Scientist: The target is a MarR-family DNA-binding transcriptional regulator from Pseudomonadota, possibly a single domain of it: MEAFFFGYQAFTAKPDEMLARRGLSRVHHRILFFIARYPGLSVKELLGYLGVSKQALSTPLRQLVEMRLVQSVTAEDDKRKRLLGFTAEGAKLEQALRREQARILQRVFAETGEQAVEGWLAVNRALSAGRLAGGEED

The starting nanobody, numbered sequentially along the chain, is: EVQLVESGGGLVQAGGSLRLSCVASGITISNNWMAWYRQPPGNERDWVATIVRSYTRYADSVKGRFTVSRDNAKNTLYLQMNSLEPEDTATYYCWDQSSNIWGQGTLVTVSS

Co-folded model of the target and the binder:
């Protein structure tokens, strides 16, 4: 249990610093992560992935829009359907965050070897398999 | 290596039409959030149109005249520009969100 907790803290430390310099927090990183993962993600879908209330999402999403990191388009067939994407600057920030996380993983994977990486993937897939409904994955 | 290459720009008279192409290599663009921007001479780059999955959206200044589309088999984004006006004169760029890559641009000049 301690290894998971301290490993997670180490994995997120640099991205958290990068976000904090911009007045942003981990909830903003989670928003950026899902927008990157699912092109054209709707606000409704984002709420589902985050598992938070509409009220809890509205302020951090608005902040990202006001900072010109995130943009939205309204679907022509349904004006209540907002699809989310990055600005060029938001994409640059998300890429920088991802690059820092990739650097630490690449170093750790090289140090621990392929069997450890396969075990790490198996453990994380097993932990995530109990999620409700959205579990159809590749 | 990810590349976006625009083509199809040129000189056209007001009221005319052009179709711009943006050919992608190094990535598959189906479903991606992609956009056309344009930069008029001496001005900043302005948003023109967006496509993501099957959804499209346009700047008010081009709505009804321009159509963005995508051919997944050719890995190519298109901008069909009809009823061109001198104010449409600009260098047109395509942008892909997932790679955050811009094309080199293609110049469109609309003469009166």
């Amino acid at each position: 249990m301690e290894a998971f907790f301290f490993g997670y803290q180490a994995f997120t430390a640099k991205p958290d610093e990068m976000l904090a310099r911009r007045g942003l927090s981990r909830v903003h990183h989670r928003i950026l992560f899902f927008i990157a993962r699912y092109p054209g993600l709707s606000v409704k879908e984002l709420l589902g992935y985050l598992g938070v209330s509409k009220q809890a999402l509205s302020t951090p999403l608005r902040q990202l829009v006001e900072m010109r990191l995130v943009q939205s388009v309204t679907a022509e067939d349904d004006k209540r359907k907002r699809l989310l994407g990055f600005t060029a600057e938001g994409a640059k920030l998300e890429q920088a965050l991802r690059r820092e996380q990739a650097r630490i993983l690449q170093r750790v994977f090289a140090e621990t070897g392929e069997q450890a990486v396969e075990g790490w993937l198996a453990v994380n897939r097993a932990l995530s398999a109990g999620r409700l409904a959205g579990g159809e994955e590749d | 290596e990810v590349q976006l290459v625009e083509s199809g720009g040129g000189l056209v008279q007001a009221g005319g039409s052009l179709r711009l192409s943006c050919v992608a290599s190094g990535i598959t663009i189906s479903n991606n959030w992609m956009a056309w921007y344009r930069q008029p001479p001496g001005n900043e780059r302005d948003w023109v149109a967006t496509i993501v999955r099957s959804y499209t959206r346009y700047a008010d200044s081009v709505k009804g005249r321009f159509t963005v589309s995508r051919d997944n088999a050719k890995n190519t984004l298109y901008l069909q520009m009809n009823s061109l006006e001198p104010e449409d004169t600009a260098t047109y760029y395509c942008w892909d969100q997932s790679s955050n890559i811009w094309g080199q641009g293609t110049l469109v000049t609309v003469s009166s």

Every structure and outcome here is a computational prediction, not an assay result.

The first trial is V52N. The binder's Val52, in CDR2, grazes the target's Gly40, Val73 and Leu83. What does the replacement do to binding?

Colleague: It greatly weakens predicted binding, and no reliable pose emerges. A polar amide probably sits poorly against that largely nonpolar patch.

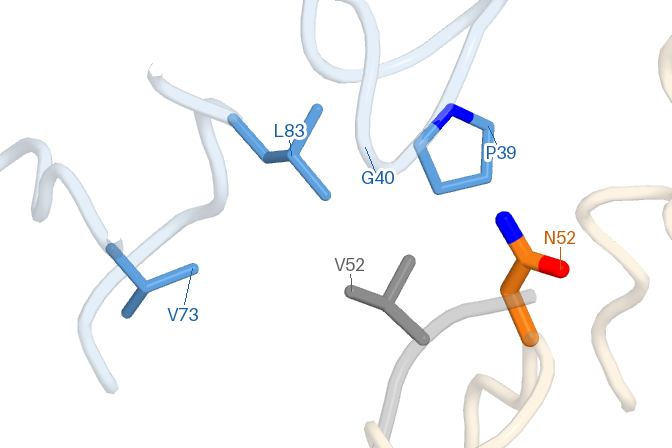
V52N beside Gly40, Val73 and Leu83, with the old side chain gray, the new one orange and target residues blue. Dashes in these pictures mark polar contacts in a single prediction; a bond that most other predictions lack is treated as absent in the text.

Scientist: The binder's Trp33, in CDR1, rests against the target's Gly40, Gln71 to Val73, and Leu83 to Gly85. Is W33F an improvement over the parent sequence?

Colleague: No, it's predicted to be a large step backward, with an uncertain pose. Phenylalanine's smaller ring probably cannot cover the strand surface that tryptophan spans.

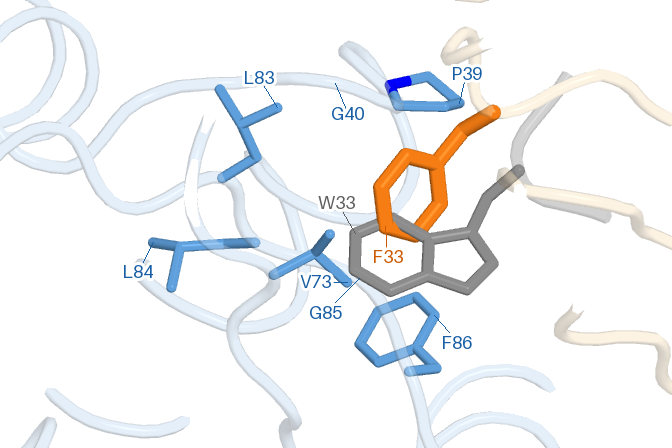
W33F with the target's Gly40, Val73 and Leu83 to Phe86.

Scientist: In CDR3, Ser99 just brushes the target's Gln95. With S99T, is binding tightened or loosened?

Colleague: Loosened, by the look of the prediction, which settles on no clear pose. Threonine keeps the hydroxyl, so its extra methyl may crowd the loop.

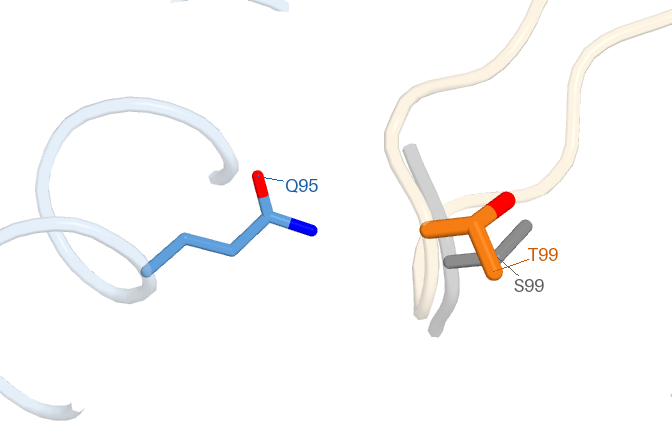
S99T near the target's Gln95.

Scientist: Tyr55, in CDR2, lies against the target's Ala75 and Leu83. Is binding lost with Y55L?

Colleague: Yes, predicted binding declines steeply, and the placement becomes unreliable. Hydrophobic character alone seems insufficient here.

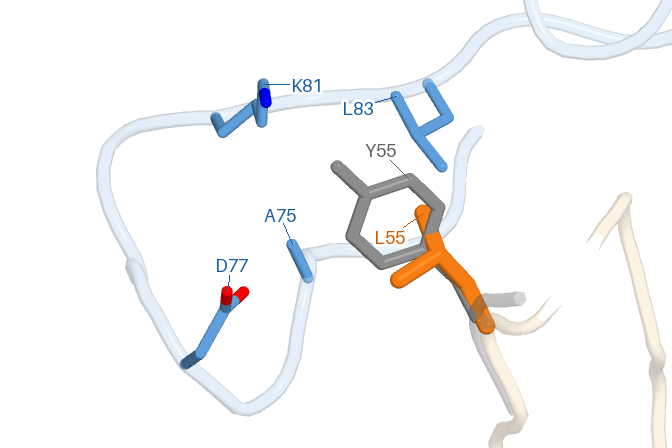
Y55L laid onto the earlier design's pose, with the target's Ala75, Asp77, Lys81 and Leu83.

Scientist: Next door, Thr56 makes glancing contact with the target's Glu76. What does T56N do?

Colleague: Nothing notable; predicted binding holds steady, and the parent sequence stays. Asparagine skims the target's Thr74 and Glu76, probably too lightly to matter.

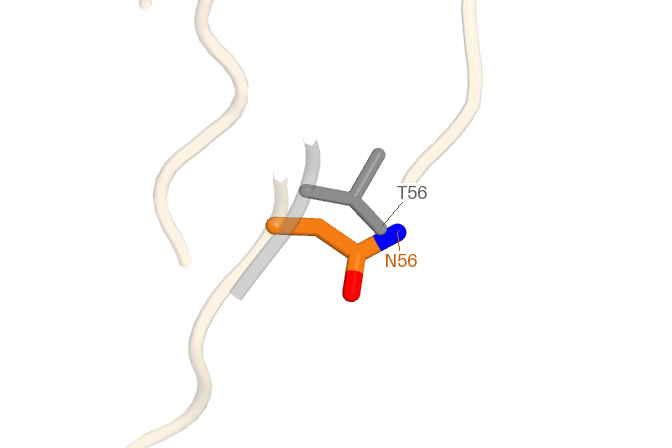
T56N, with no target residue close enough to draw.

Scientist: Back to Ser99, at the edge of the target's Gln95. Is S99N an improvement?

Colleague: No, it's a major step backward in the prediction, without a trustworthy pose. As with threonine, added size may be the trouble.

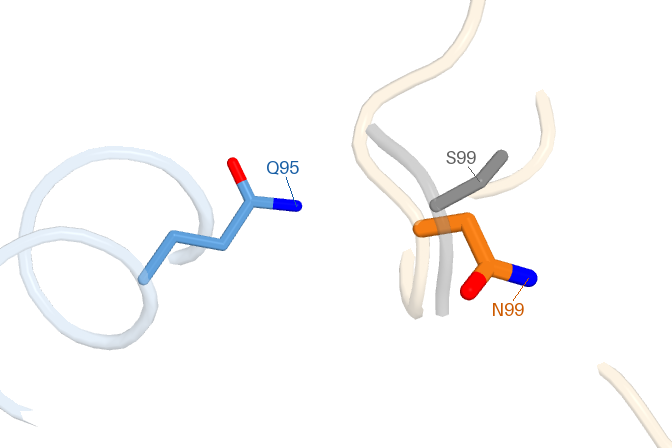
S99N laid onto the earlier design's pose, near the target's Gln95.

Scientist: Y55R puts a positive charge where tyrosine meets the target's Ala75 and Leu83. Is binding tightened or loosened?

Colleague: Loosened, as modelled, and the pose is doubtful. The target's nearby Lys81 might repel arginine, though the acidic Asp77 is also close, so that is tentative.

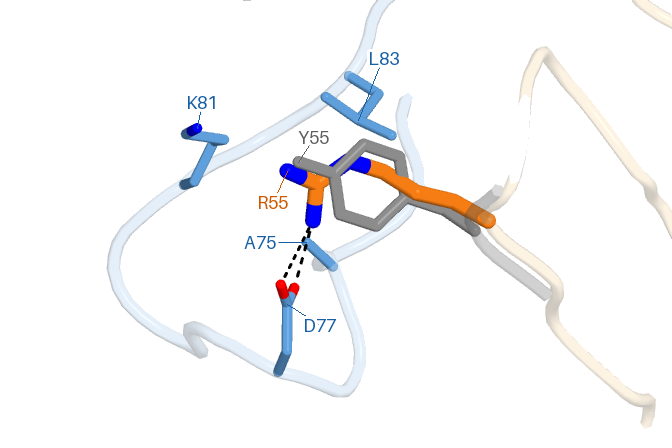
Y55R with the target's Ala75, Asp77, Lys81 and Leu83.

Scientist: T56D brings an acid to where threonine grazes the target's Glu76. Is binding lost?

Colleague: No, it's predicted to be preserved, though with no gain to carry forward. Aspartate also only brushes Glu76, which suggests this side chain contributes little.

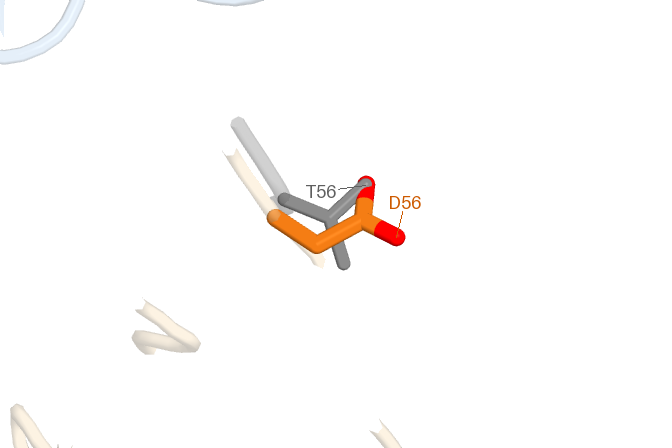
T56D, with no target residue near enough to show.

Scientist: Ser98, in CDR3, has no lasting contact with the target. What does S98N do?

Colleague: It weakens predicted binding and leaves the pose unresolved. The contacts don't explain this; serine may help shape the loop.

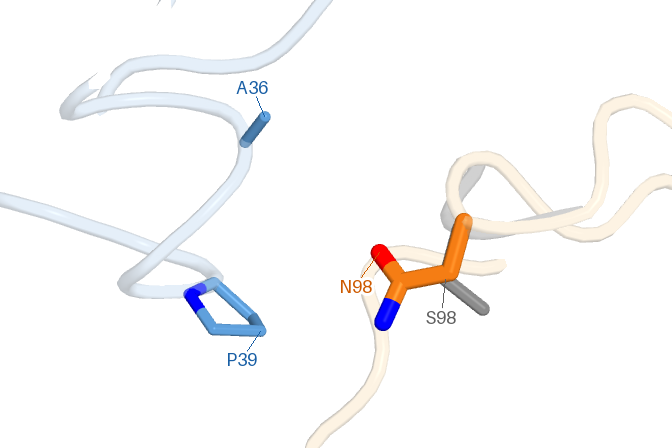
S98N with the target's Ala36 and Pro39.

Scientist: Gln97, also in CDR3, sits against the target's Gly85 and Phe86 and hydrogen-bonds to the Phe86 backbone. Is Q97Y an improvement?

Colleague: No, the prediction is far poorer, with no dependable pose. A rigid ring probably cannot reproduce the amide's bond to that backbone.

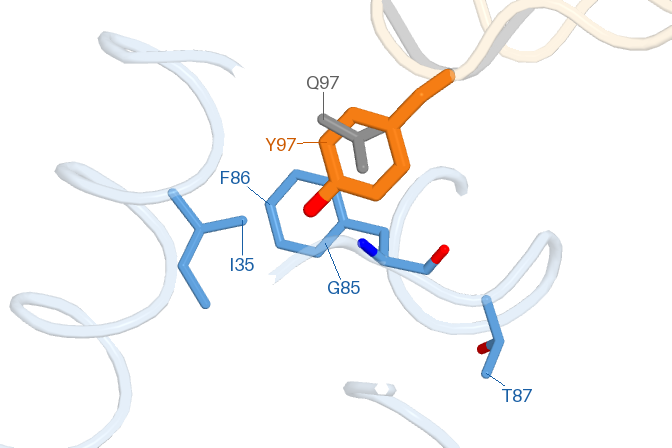
Q97Y laid onto the earlier design's pose, with the target's Ile35, Gly85, Phe86 and Thr87.

Scientist: Asn100, in the same loop, leans on Ala91 in a target helix. Does N100Y tighten or loosen binding?

Colleague: It loosens it sharply, going by the prediction, and the placement is uncertain. Tyrosine may be too bulky so close to the helix.

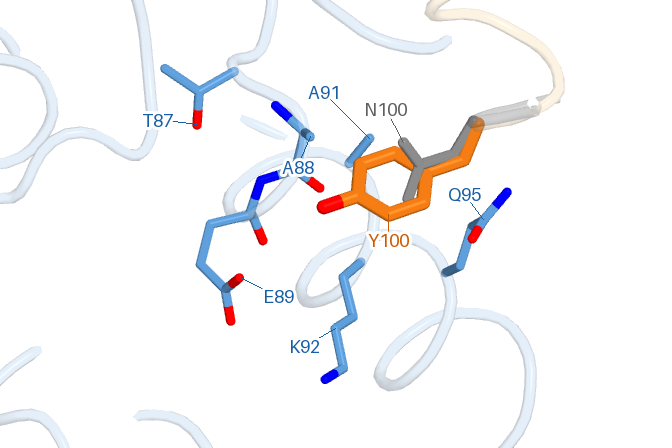
N100Y laid onto the earlier design's pose, with the target's Ala88, Ala91, Lys92 and Gln95.

Scientist: Is binding lost with Q97W, where glutamine contacts the target's Gly85 and bonds to Phe86?

Colleague: Yes, computed binding falls a long way, and no convincing pose remains. Tryptophan can donate a hydrogen bond, but probably not with glutamine's geometry.

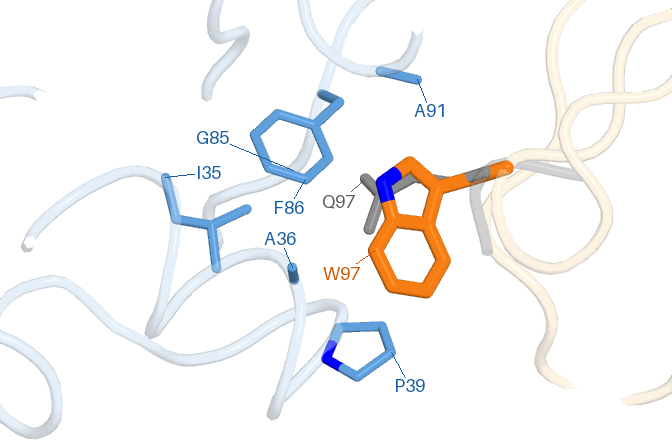
Q97W with the target's Ile35, Pro39, Gly85 and Phe86.

Scientist: Trp95, in CDR3, covers the target's Phe86, Thr87, Ala88 and Ala91. What does W95Y do?

Colleague: It weakens predicted binding severely, leaving the pose in doubt. As at position 33, a smaller aromatic probably covers too little surface.

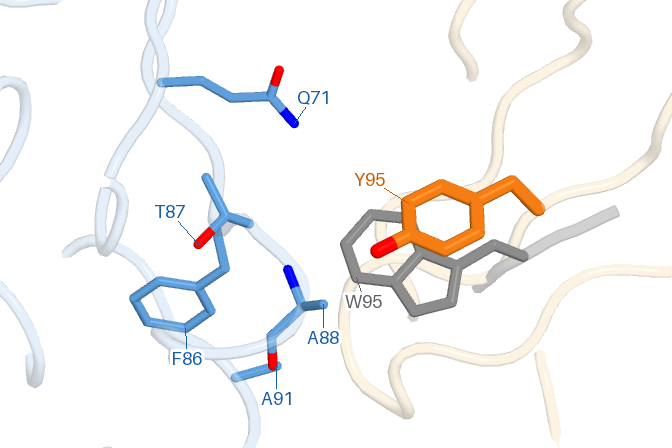
W95Y with the target's Phe86, Thr87, Ala88 and Ala91.

Scientist: Q97M puts a similarly sized side chain in glutamine's place against the target's Gly85 and Phe86. Is it an improvement?

Colleague: No, it's a large predicted setback, with no settled pose. Methionine fares badly without being bulky, which points to the amide's hydrogen bond as what all these replacements lack.

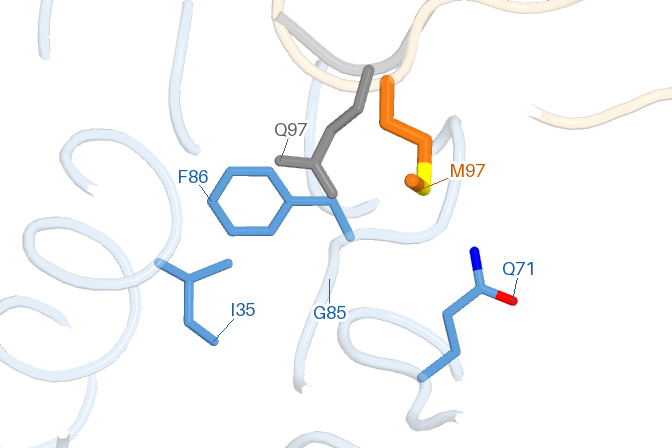
Q97M laid onto the earlier design's pose, with the target's Ile35, Gln71, Gly85 and Phe86.

Scientist: S99Q lengthens the residue that brushes the target's Gln95. Tightened or loosened?

Colleague: Greatly loosened, by the look of the model, and the pose is unreliable. Threonine, asparagine and glutamine all exceed serine in size, so space or loop geometry may be limiting.

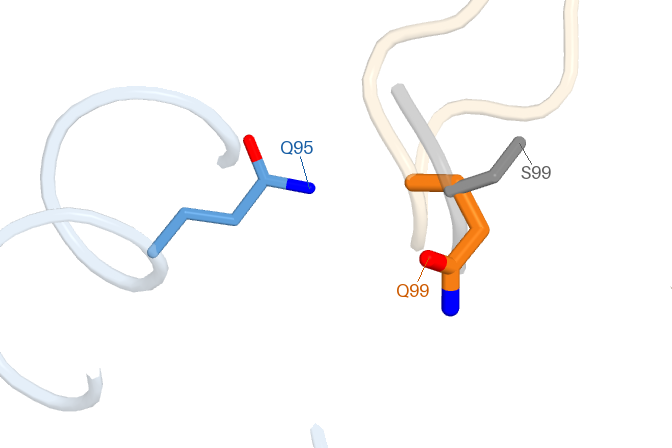
S99Q laid onto the earlier design's pose, beside the target's Gln95.

Scientist: Is binding lost with Y55H, at tyrosine's contact with the target's Ala75 and Leu83?

Colleague: No, predicted binding is preserved, and the parent sequence is unchanged. Histidine keeps both contacts, so a smaller polar ring can apparently stand in.

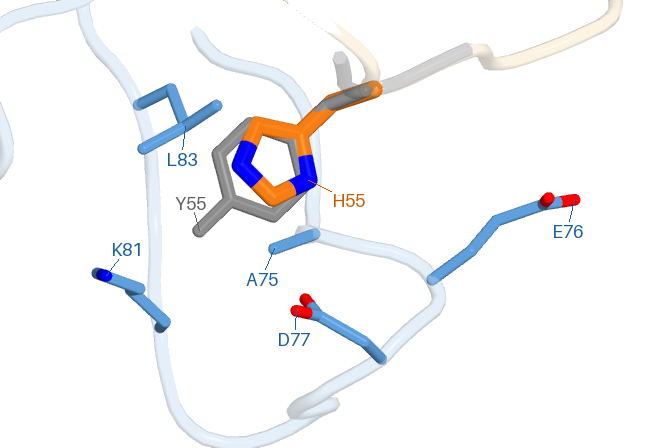
Y55H with the target's Ala75 to Asp77, Lys81 and Leu83.

Scientist: Y55E exchanges that tyrosine, against the target's Ala75 and Leu83, for an acid. What does it do?

Colleague: It greatly strengthens predicted binding, and the variant becomes the parent sequence. Glu55 lies against the target's Ala75 and Glu76 and hydrogen-bonds to the Glu76 backbone. Elsewhere, the binder's Trp33 gains a hydrogen bond to the target's Phe86 backbone, Arg57 meets Gln71, and Gln97 meets Pro39. These gains may outweigh having like charges close by at the target's Glu76 and Asp77. Tyrosine, histidine and glutamate can all accept hydrogen bonds, unlike leucine and arginine, which may explain the pattern.

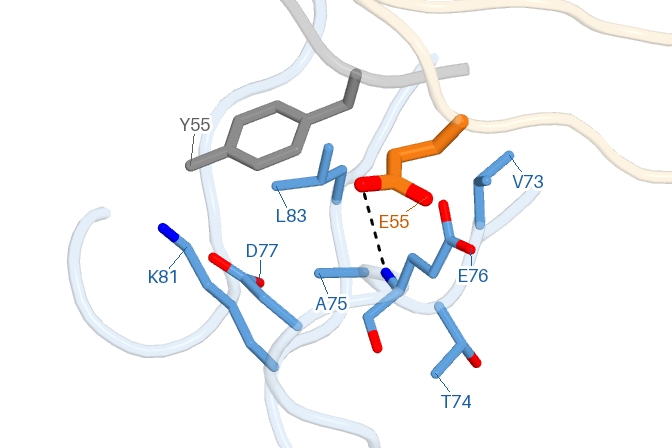
Y55E with the target's Val73 to Asp77, Lys81 and Leu83.

Scientist: In this parent sequence, CDR2's Arg57 touches the target's Gln71 and hydrogen-bonds to the Ser72 backbone. Is R57A an improvement?

Colleague: Yes, a large predicted improvement, carried forward along with Y55E. The pose shifts. Ala57 and the framework's Trp47 settle against the target's Val73, and Val52 against Pro39 and Gly40. The binder's Trp33 loses its Ser72 contact and its bond to Phe86, and Tyr37 loses a hydrogen bond to the target's Ala88 backbone. Removing a long, charged side chain probably allows closer nonpolar packing, worth more than those bonds.

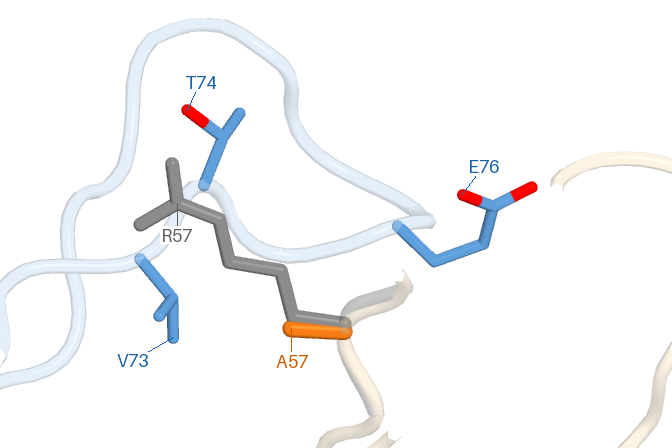
R57A, with the old binder laid onto the new pose, beside the target's Val73, Thr74 and Glu76.

Scientist: Which design is best overall?

Colleague: The one with Y55E and R57A, predicted to bind far better than the start, with a confidently modelled interface: EVQLVESGGGLVQAGGSLRLSCVASGITISNNWMAWYRQPPGNERDWVATIVRSETAYADSVKGRFTVSRDNAKNTLYLQMNSLEPEDTATYYCWDQSSNIWGQGTLVTVSS

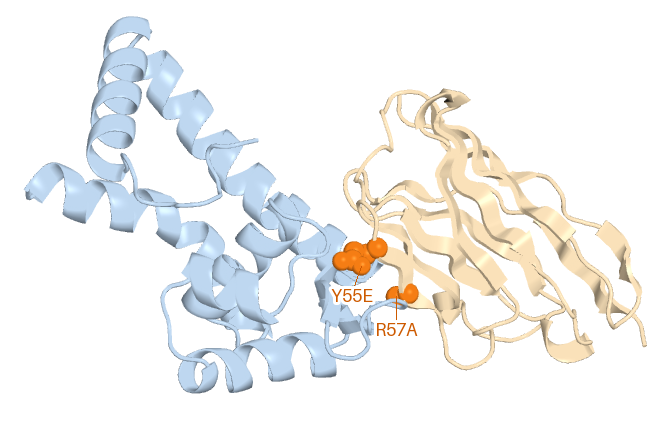
The final complex, with the target pale blue, the binder pale orange and the side chains that differ from the start as orange spheres.

Scientist: So what does this target want from a binder?

Colleague: The predictions favor tryptophan at binder position 33, over the target's Val73 and Leu83 to Gly85, and at 95, over Phe86 to Ala88. They favor glutamine at 97, bonding to the Phe86 backbone, and a compact residue at 100, where asparagine bonds to the Ala88 backbone.

In CDR2, they favor nonpolar valine at 52, small alanine at 57, and glutamate at 55, which in the final pose forms a salt bridge with the target's Lys81. Position 56 tolerates asparagine or aspartate, at least in the starting design, and finally bonds to the target's Glu76 through its backbone. The binder's Trp47, Arg53, Tyr58 and Trp102 add contacts, though no trial varies them.

The predictions argue against shrinking Trp33 or Trp95, giving up the amide at 97, putting leucine or arginine at 55, and enlarging Ser98, Ser99 or Asn100.